# Tuning an antibody Fv against DVU_3309

The target was the UPF0213 protein DVU_3309 from Nitratidesulfovibrio vulgaris.

Target sequence: MPNGKADEVWFVYLLRCADGTLYCGVTNNIERRLTQHHRGRGARYTRGRAPFILLGHAPFPGRGEAQRVEYRIKRQPTDQKLACLATIGGDAFVAGALQSAPAEGITWNP

Starting antibody Fv, numbered sequentially along each chain: VH: QVQLVQSGAEVKKPGASVKVSCKAFGYTFTNSAIHWVRQAPGQGLEWVGWINPDSGGTNYAQKFQGRVTMTRDTSISTAYMELSRLRSDDTAVYYCARDSGTRNLFDIWGQGTMVTVSS VL: DIQMTQSPSSVSASVGDRVTIACRASESILSKLNWYQQRPGKAPQLLIYAASRLQSGVPSRFSGSGSGTDFTLTINSLQPEDFATYYCQQLYSWPLTFGGGTKLEIK

A model of the two together, with the target as the first chain:
Amino acid sequence: MPNGKADEVWFVYLLRCADGTLYCGVTNNIERRLTQHHRGRGARYTRGRAPFILLGHAPFPGRGEAQRVEYRIKRQPTDQKLACLATIGGDAFVAGALQSAPAEGITWNP
Amino acid sequence: QVQLVQSGAEVKKPGASVKVSCKAFGYTFTNSAIHWVRQAPGQGLEWVGWINPDSGGTNYAQKFQGRVTMTRDTSISTAYMELSRLRSDDTAVYYCARDSGTRNLFDIWGQGTMVTVSS
Amino acid sequence: DIQMTQSPSSVSASVGDRVTIACRASESILSKLNWYQQRPGKAPQLLIYAASRLQSGVPSRFSGSGSGTDFTLTINSLQPEDFATYYCQQLYSWPLTFGGGTKLEIK
Repeated sequence: MPNGKADEVWFVYLLRCADGTLYCGVTNNIERRLTQHHRGRGARYTRGRAPFILLGHAPFPGRGEAQRVEYRIKRQPTDQKLACLATIGGDAFVAGALQSAPAEGITWNP
Repeated sequence: QVQLVQSGAEVKKPGASVKVSCKAFGYTFTNSAIHWVRQAPGQGLEWVGWINPDSGGTNYAQKFQGRVTMTRDTSISTAYMELSRLRSDDTAVYYCARDSGTRNLFDIWGQGTMVTVSS
Repeated sequence: DIQMTQSPSSVSASVGDRVTIACRASESILSKLNWYQQRPGKAPQLLIYAASRLQSGVPSRFSGSGSGTDFTLTINSLQPEDFATYYCQQLYSWPLTFGGGTKLEIK
């Protein structure tokens, strides 16, 4: 049997750039990676294309699997990329949201 | 506590410019985008644009392109929106709002700045 | 631009009622939709994001549903503080756009 090492979770994600184009990337920390993109430190393609909208993401076991998924998505027509990611990710696919952090200092004022 | 505090009401004549400020408190100013949204009296909300306070990058709704400039001063945690060549239909309350960044939430709003454009 | 259409434009209701507000997008926005509450003279406040997720601290009587083009905000057991105007907003494509609002008034 394999030596029992657990695969690190890697995410495949899709962004809508300011010019309307889509960017597909992989990361082991989606929140940190999105912050890098917003600050112009994400990728060559996304440089100068802020702001970004996260359209969706899905987790995969290990970087190699995530990169294979990324390759499949990049080959799709633009209008099918998100549907492709949703299909491959299945129930683990998340449309467009990260979990909200607790609002420190924010009060709901009904 | 986290809040956005805006400059006071302005009365302007057609053709003038107005510059509204939005000062951030209680969080790291450069970590979250600032959006500007306006609301004409008795009307709904209209997105004007946003600024990334870290990079200074901006994006404006097409109808404001060429008339709006968004800037910031990170040393005082303040964002600015300047609207030029004012018309009477620019009369509105102008809000700044924090985008929680990676979550795309407008979770904190300034109190609003009334800008009145009249002859 | 993606147009957001809210209905009704206003609704009268009593404390304790269940109220449903609709929002329709001119094209699919998946679940990239927020709901805001605005009280008279106040800034909007975020209620719901990603179509169905409650913002921290929002009472559980608020709920959101829908995906694609048709969305619903529901308020169960209406309270006096809920009389306000409600806006939907799409965050799928630039420019960001809001619905026209639904004013909820006390009967």

Nothing was measured in a lab: the structures were predicted, and each effect was judged from the computed interface.

## Loops of both chains

The first step was light-chain L91W, in CDR-L3. The model could not place the starting design on the target with confidence, so the leucine had no assignable contacts. The variant underperformed in silico, and the starting design remained the parent, the best design so far on which each step was built. Tryptophan is much bulkier than leucine, but with the placement still uncertain, no contact explained the result.

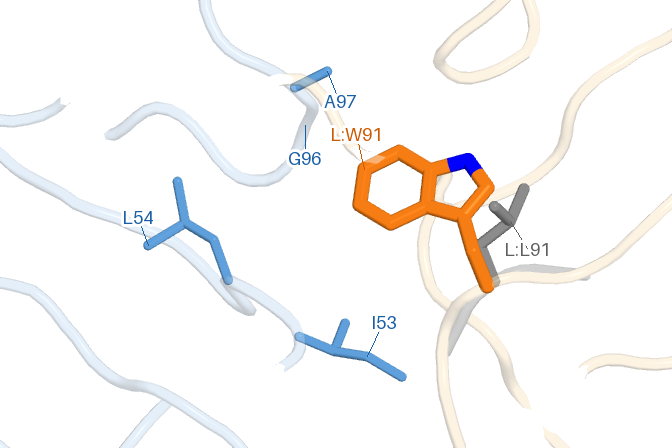
Light-chain L91W near target I53, L54, G96 and A97, with the old side chain in gray, the new one in orange and the target's residues in blue. Each close-up shows one of several predicted models, with close polar atoms joined by dashes; the text follows the consensus of the predictions, so the two can differ.

Heavy-chain N59W put a large aromatic ring in place of a small CDR-H2 amide whose partners were unknown. The prediction was that this was probably damaging, and it was dropped. No dependable binding mode emerged to suggest a reason.

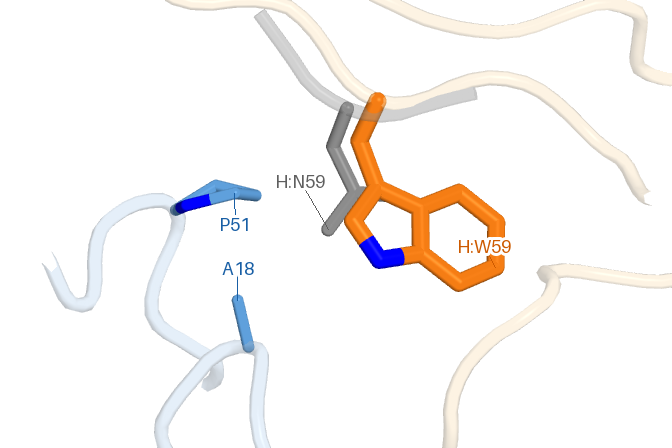
Heavy-chain N59W beside target A18 and P51.

In CDR-H1, heavy-chain N31D gave a negative charge to another position without defined contacts. It was predicted to be tolerated, with no real gain, so the parent kept its asparagine. The complex remained unresolved, although the similar shapes of the two side chains may account for the indifference.

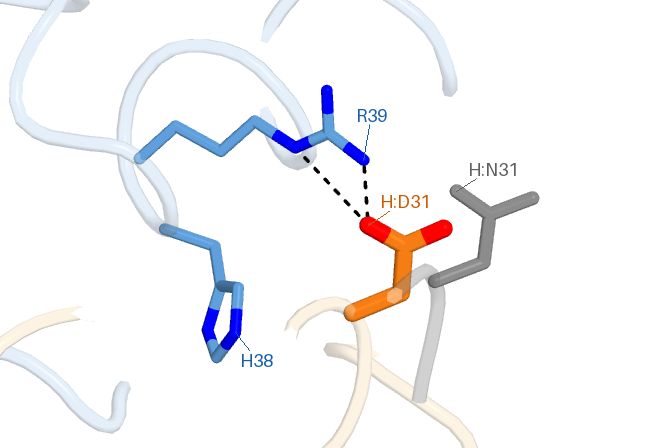
Heavy-chain N31D beside target H38 and R39.

The next step combined heavy-chain T30Y/L105H, in CDR-H1 and CDR-H3, with light-chain Y92E in CDR-L3. None of the original residues had an identifiable partner. Together the substitutions underperformed in silico and were discarded. The variant had no reliable placement either, and the cost could not be divided among the added ring, the polar histidine and the new acid.

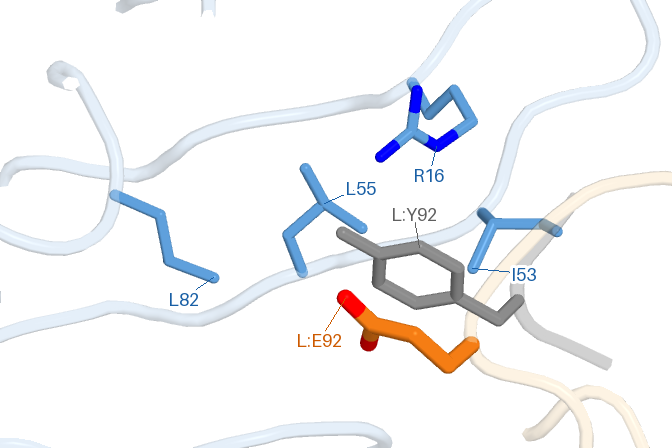
Light-chain Y92E with target R16, I53, L55 and L82.

Heavy-chain T30Y/N59V paired the same CDR-H1 tyrosine with a small hydrophobic residue in CDR-H2, again at positions with unknown contacts. This pair probably underperformed in silico and was set aside. Its docking stayed uncertain. Both variants lacking heavy-chain N59 had leaned the same way, a weak hint that asparagine suited the site, though T30Y could have been responsible here.

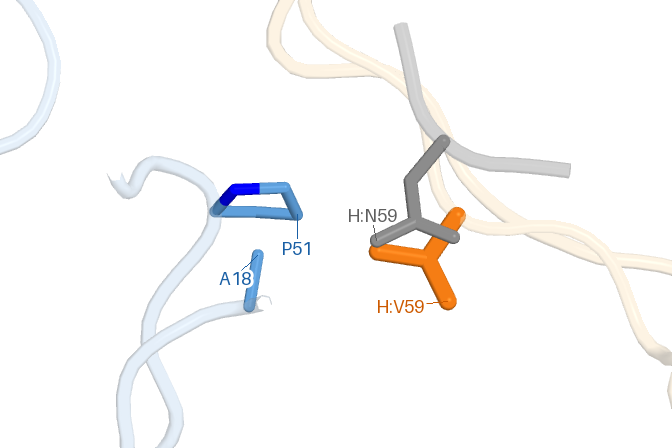
Heavy-chain N59V near target A18 and P51.

## CDR-H3 and CDR-L3

Heavy-chain G101Y added an aromatic side chain to CDR-H3, where the glycine had no established contact. The substitution was predicted to be advantageous, and the variant became the parent. The Fv now had a credible position on the target, with the tyrosine resting against target H38. The ring may have supplied a packing surface that glycine lacked, and replacing such a flexible residue may also have steadied the loop.

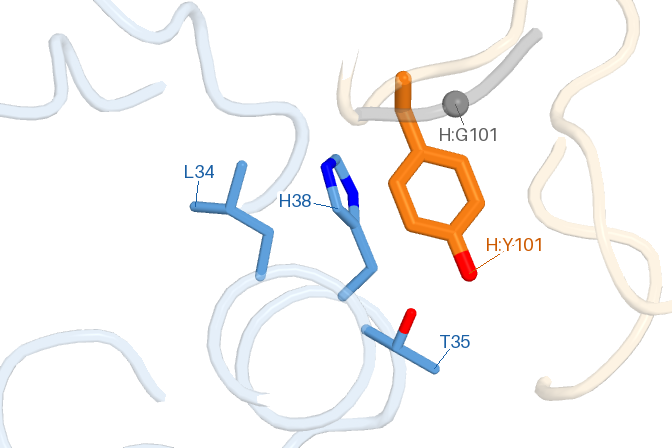
Heavy-chain G101Y with target L34, T35 and H38.

Light-chain Y92L changed a CDR-L3 tyrosine that lay against target L55 and hydrogen-bonded through its own backbone to target R16. Leucine underperformed in silico, so the tyrosine stayed. The model could no longer settle on how the two proteins met. Leucine can make the same backbone bond in principle, which suggested that the broad ring mattered, either by covering target L55 or by holding the loop in position. The earlier variant containing light-chain Y92E was consistent with that reading.

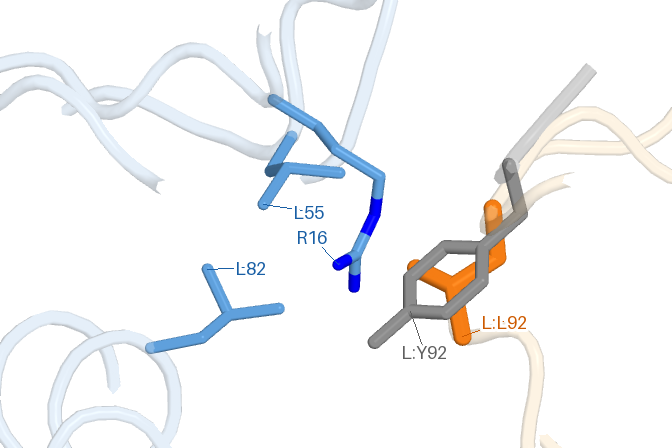
Light-chain Y92L with target R16, L55 and L82.

## The light-chain face around target L55 and A97

In CDR-L1, light-chain K32L replaced a lysine that donated a hydrogen bond to the backbone of target L54 and leaned on target G96. The variant outperformed the parent in silico and took its place. Leucine kept the contact with target G96 and added one with target L55. Elsewhere, heavy-chain R103 gave up a salt bridge to target E31 and met target A101. A nonpolar side chain probably suited this greasy patch better than a charged amine, which is costly to pull out of water.

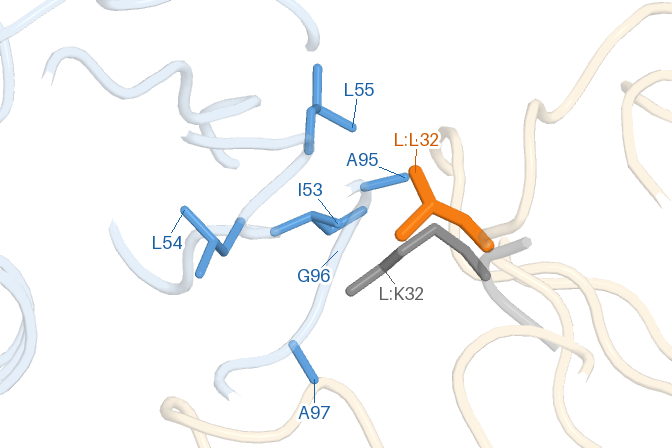
Light-chain K32L among target L54, L55, A95 and G96.

Light-chain Y49V/Q55M altered a framework tyrosine that touched target A97 and a CDR-L2 glutamine with no persistent target contact. The pair was predicted to be slightly advantageous and was carried forward. Both new residues grazed target S100, and the methionine also brushed target P102. Light-chain L32 gained packing against target A95, whose backbone accepted a new hydrogen bond from light-chain R53. In exchange, heavy-chain V2, R103 and N104 lost contacts with target G105, A101 and L54, respectively. The small gain may have reflected this redistribution, and neither substitution could be credited alone.

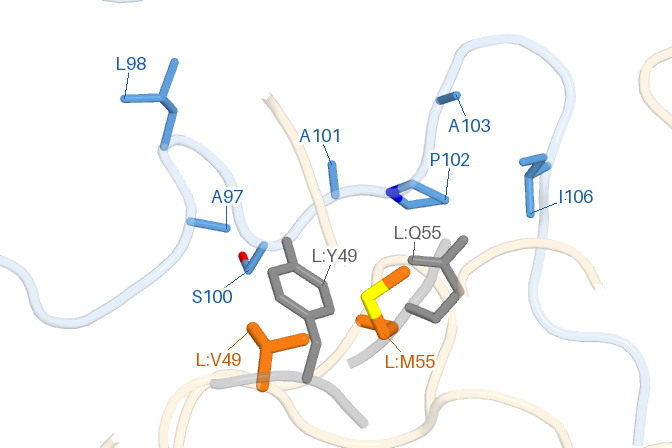
Light-chain Y49V/Q55M with target A97, S100, P102 and I106.

Light-chain L91I revisited the CDR-L3 leucine, which by now made glancing contact with target I53 and L55. Isoleucine outperformed it in silico and joined the parent. It touched the same two residues just as lightly, while heavy-chain D107 gained a contact with target I106. The local contacts did not explain the improvement. Given the earlier tryptophan result on a different parent, one possibility was that a compact, branched side chain helped shape the loop.

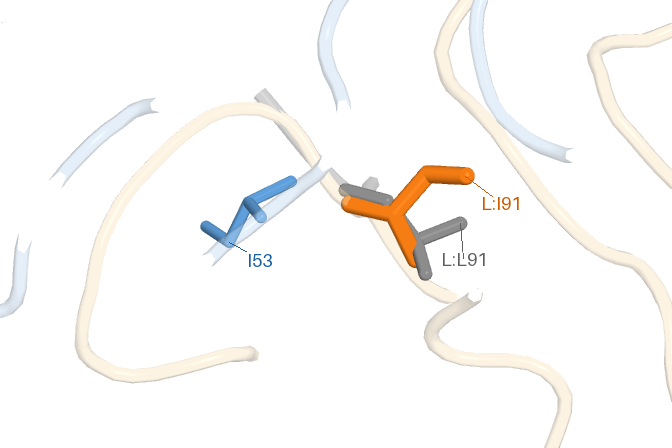
Light-chain L91I next to target I53.

## CDR-L2 and CDR-L3

Light-chain R53Y exchanged a CDR-L2 arginine that hydrogen-bonded to the backbones of target A95 and A97 and lay along target Q99. This was predicted to be severely damaging, and the parent was retained. Tyrosine packed against target Q99 and hydrogen-bonded to it, but both backbone bonds disappeared. Light-chain L32, S56 and S93 also lost contacts, and new ones from heavy-chain Y101, T102 and R103 did not compensate. Arginine's long reach and multiple donors probably served the target's backbone carbonyls in a way that a rigid phenol could not.

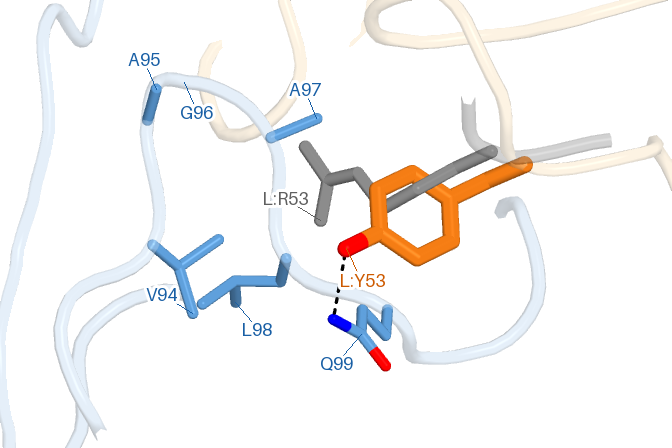
Light-chain R53Y along target A95, A97, L98 and Q99.

Light-chain W94Y swapped one aromatic for another in CDR-L3. The tryptophan had covered target A18, P51, F52 and I53 and formed a hydrogen bond with the backbone of P51. The variant underperformed by a wide margin in silico and was not kept. Tyrosine retained only the packing against target P51 and I53. Heavy-chain W50 and I108 and light-chain R53 lost contacts too, despite gains that included a salt bridge from heavy-chain R98 to target E104. The likely lesson was that the indole offered both the breadth to span this patch and a well-placed hydrogen-bond donor.

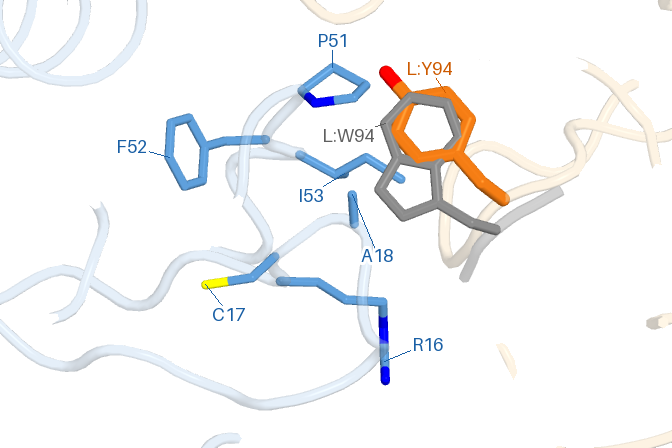
Light-chain W94Y with target A18, P51, F52 and I53.

## CDR-H3 and the neighbouring framework

Heavy-chain D99F/Y101F came together with light-chain V49Y, which restored the original framework tyrosine. In the parent, the aspartate had no lasting target contact, heavy-chain Y101 sat against target H38, and the valine skimmed target A97. The combination was predicted to be advantageous and became the parent.

Heavy-chain F101 now nestled against target L15, L34 and F52, while heavy-chain F99 only brushed F52. Light-chain Y49 again packed against target A97. Heavy-chain V2 and T102 gained packing with target I106 and L34, respectively, and heavy-chain R98 formed a salt bridge with target E104. Light-chain R53 lost its bonds to target A95 and A97, and light-chain S56 left target P102. Removing the hydroxyl plausibly let the ring at heavy-chain 101 settle into a hydrophobic cluster, but no variant separated the three substitutions.

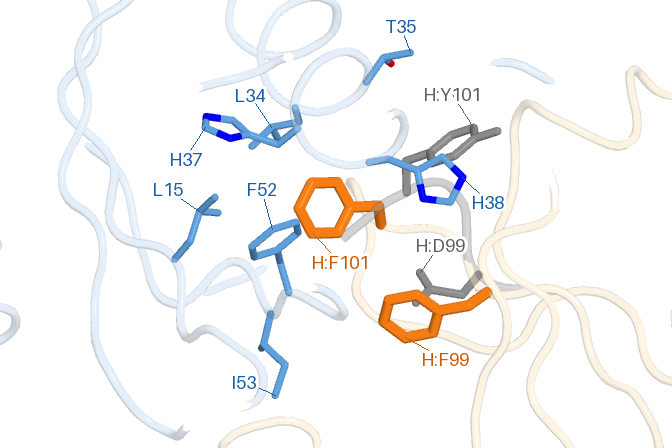
Heavy-chain D99F/Y101F with target L15, L34, H38 and F52.

## CDR-L2 and CDR-L1

Light-chain R53W replaced the CDR-L2 arginine, which in this parent hydrogen-bonded to the backbone of target L98 and still lay against target Q99. Tryptophan was predicted to be damaging, so arginine remained. The indole kept the packing but made no backbone bond. Heavy-chain F101 and T102 both lost target L34, although other contacts appeared, including a salt bridge between heavy-chain D54 and target R41. As with tyrosine, an aromatic ring seemed a poor replacement for a flexible donor that could reach the target's backbone.

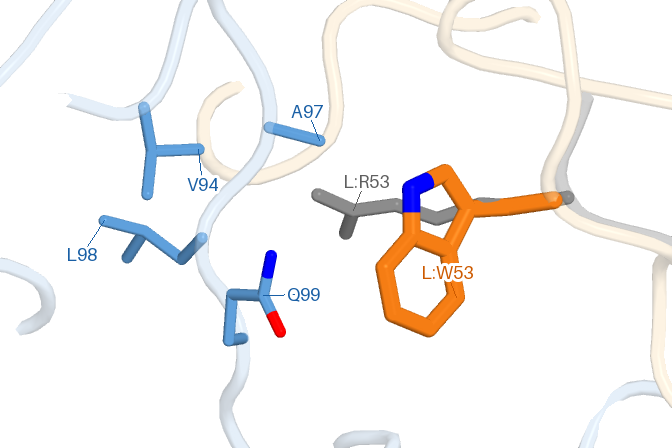
Light-chain R53W near target V94, A97, L98 and Q99.

Light-chain L30I changed the branching of a CDR-L1 leucine that contacted target L82 and A95. The substitution was predicted to be tolerated but brought no clear benefit, and the parent stood. Isoleucine kept only target L82, and light-chain R39 lost target P110. Meanwhile, heavy-chain D54 paired with target R41, and light-chain R53 and M55 gained contacts with target A97 and P102, respectively. These changes may simply have balanced out.

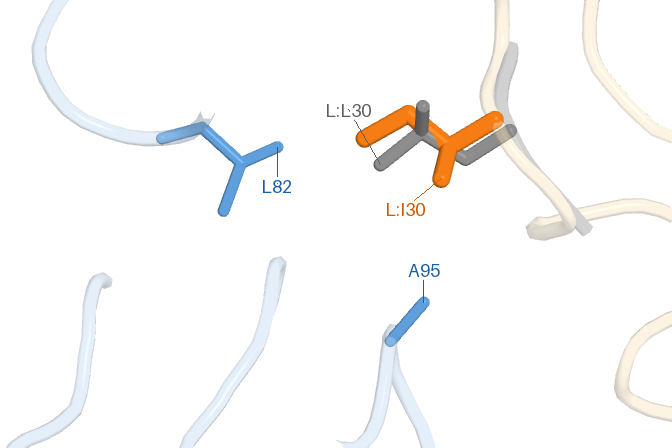
Light-chain L30I beside target L82 and A95.

## The interface as a whole

The best design carried heavy-chain D99F/G101F and light-chain K32L/Q55M/L91I. It far outperformed the starting Fv in silico, although its interface was predicted with only moderate confidence.

Final sequence: VH: QVQLVQSGAEVKKPGASVKVSCKAFGYTFTNSAIHWVRQAPGQGLEWVGWINPDSGGTNYAQKFQGRVTMTRDTSISTAYMELSRLRSDDTAVYYCARFSFTRNLFDIWGQGTMVTVSS VL: DIQMTQSPSSVSASVGDRVTIACRASESILSLLNWYQQRPGKAPQLLIYAASRLMSGVPSRFSGSGSGTDFTLTINSLQPEDFATYYCQQIYSWPLTFGGGTKLEIK

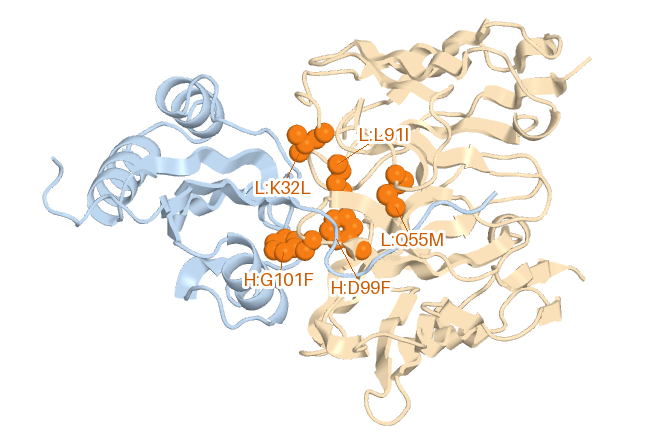
The whole final complex, with the target in pale blue, the binder in pale orange and the side chains that differ from the start as orange spheres.

The predictions favored hydrophobic cover for the target's P51 to L55 stretch. That meant tryptophan at light-chain 94, with its bond to the target backbone, and tyrosine at light-chain 92 and leucine at light-chain 32 against target L55. They also favored an aromatic ring at heavy-chain 101, where the best design placed phenylalanine against target L15, L34 and F52. At light-chain 53, they preferred arginine, a long, flexible donor for the target backbone between A95 and L98.

Around that core, isoleucine was preferred at light-chain 91, and either leucine or isoleucine served at light-chain 30. Heavy-chain F99 and light-chain M55 were supported only as parts of combinations. Light-chain framework contacts with target W108 appeared in the model, but no step tested them directly.

The substitutions to avoid, according to the predictions, were aromatics at light-chain 53, a smaller ring at light-chain 94, loss of the ring at light-chain 92, tryptophan at light-chain 91 and a return to lysine at light-chain 32. With less certainty, they also argued against replacing heavy-chain N59, which rested against target P51 in the final model.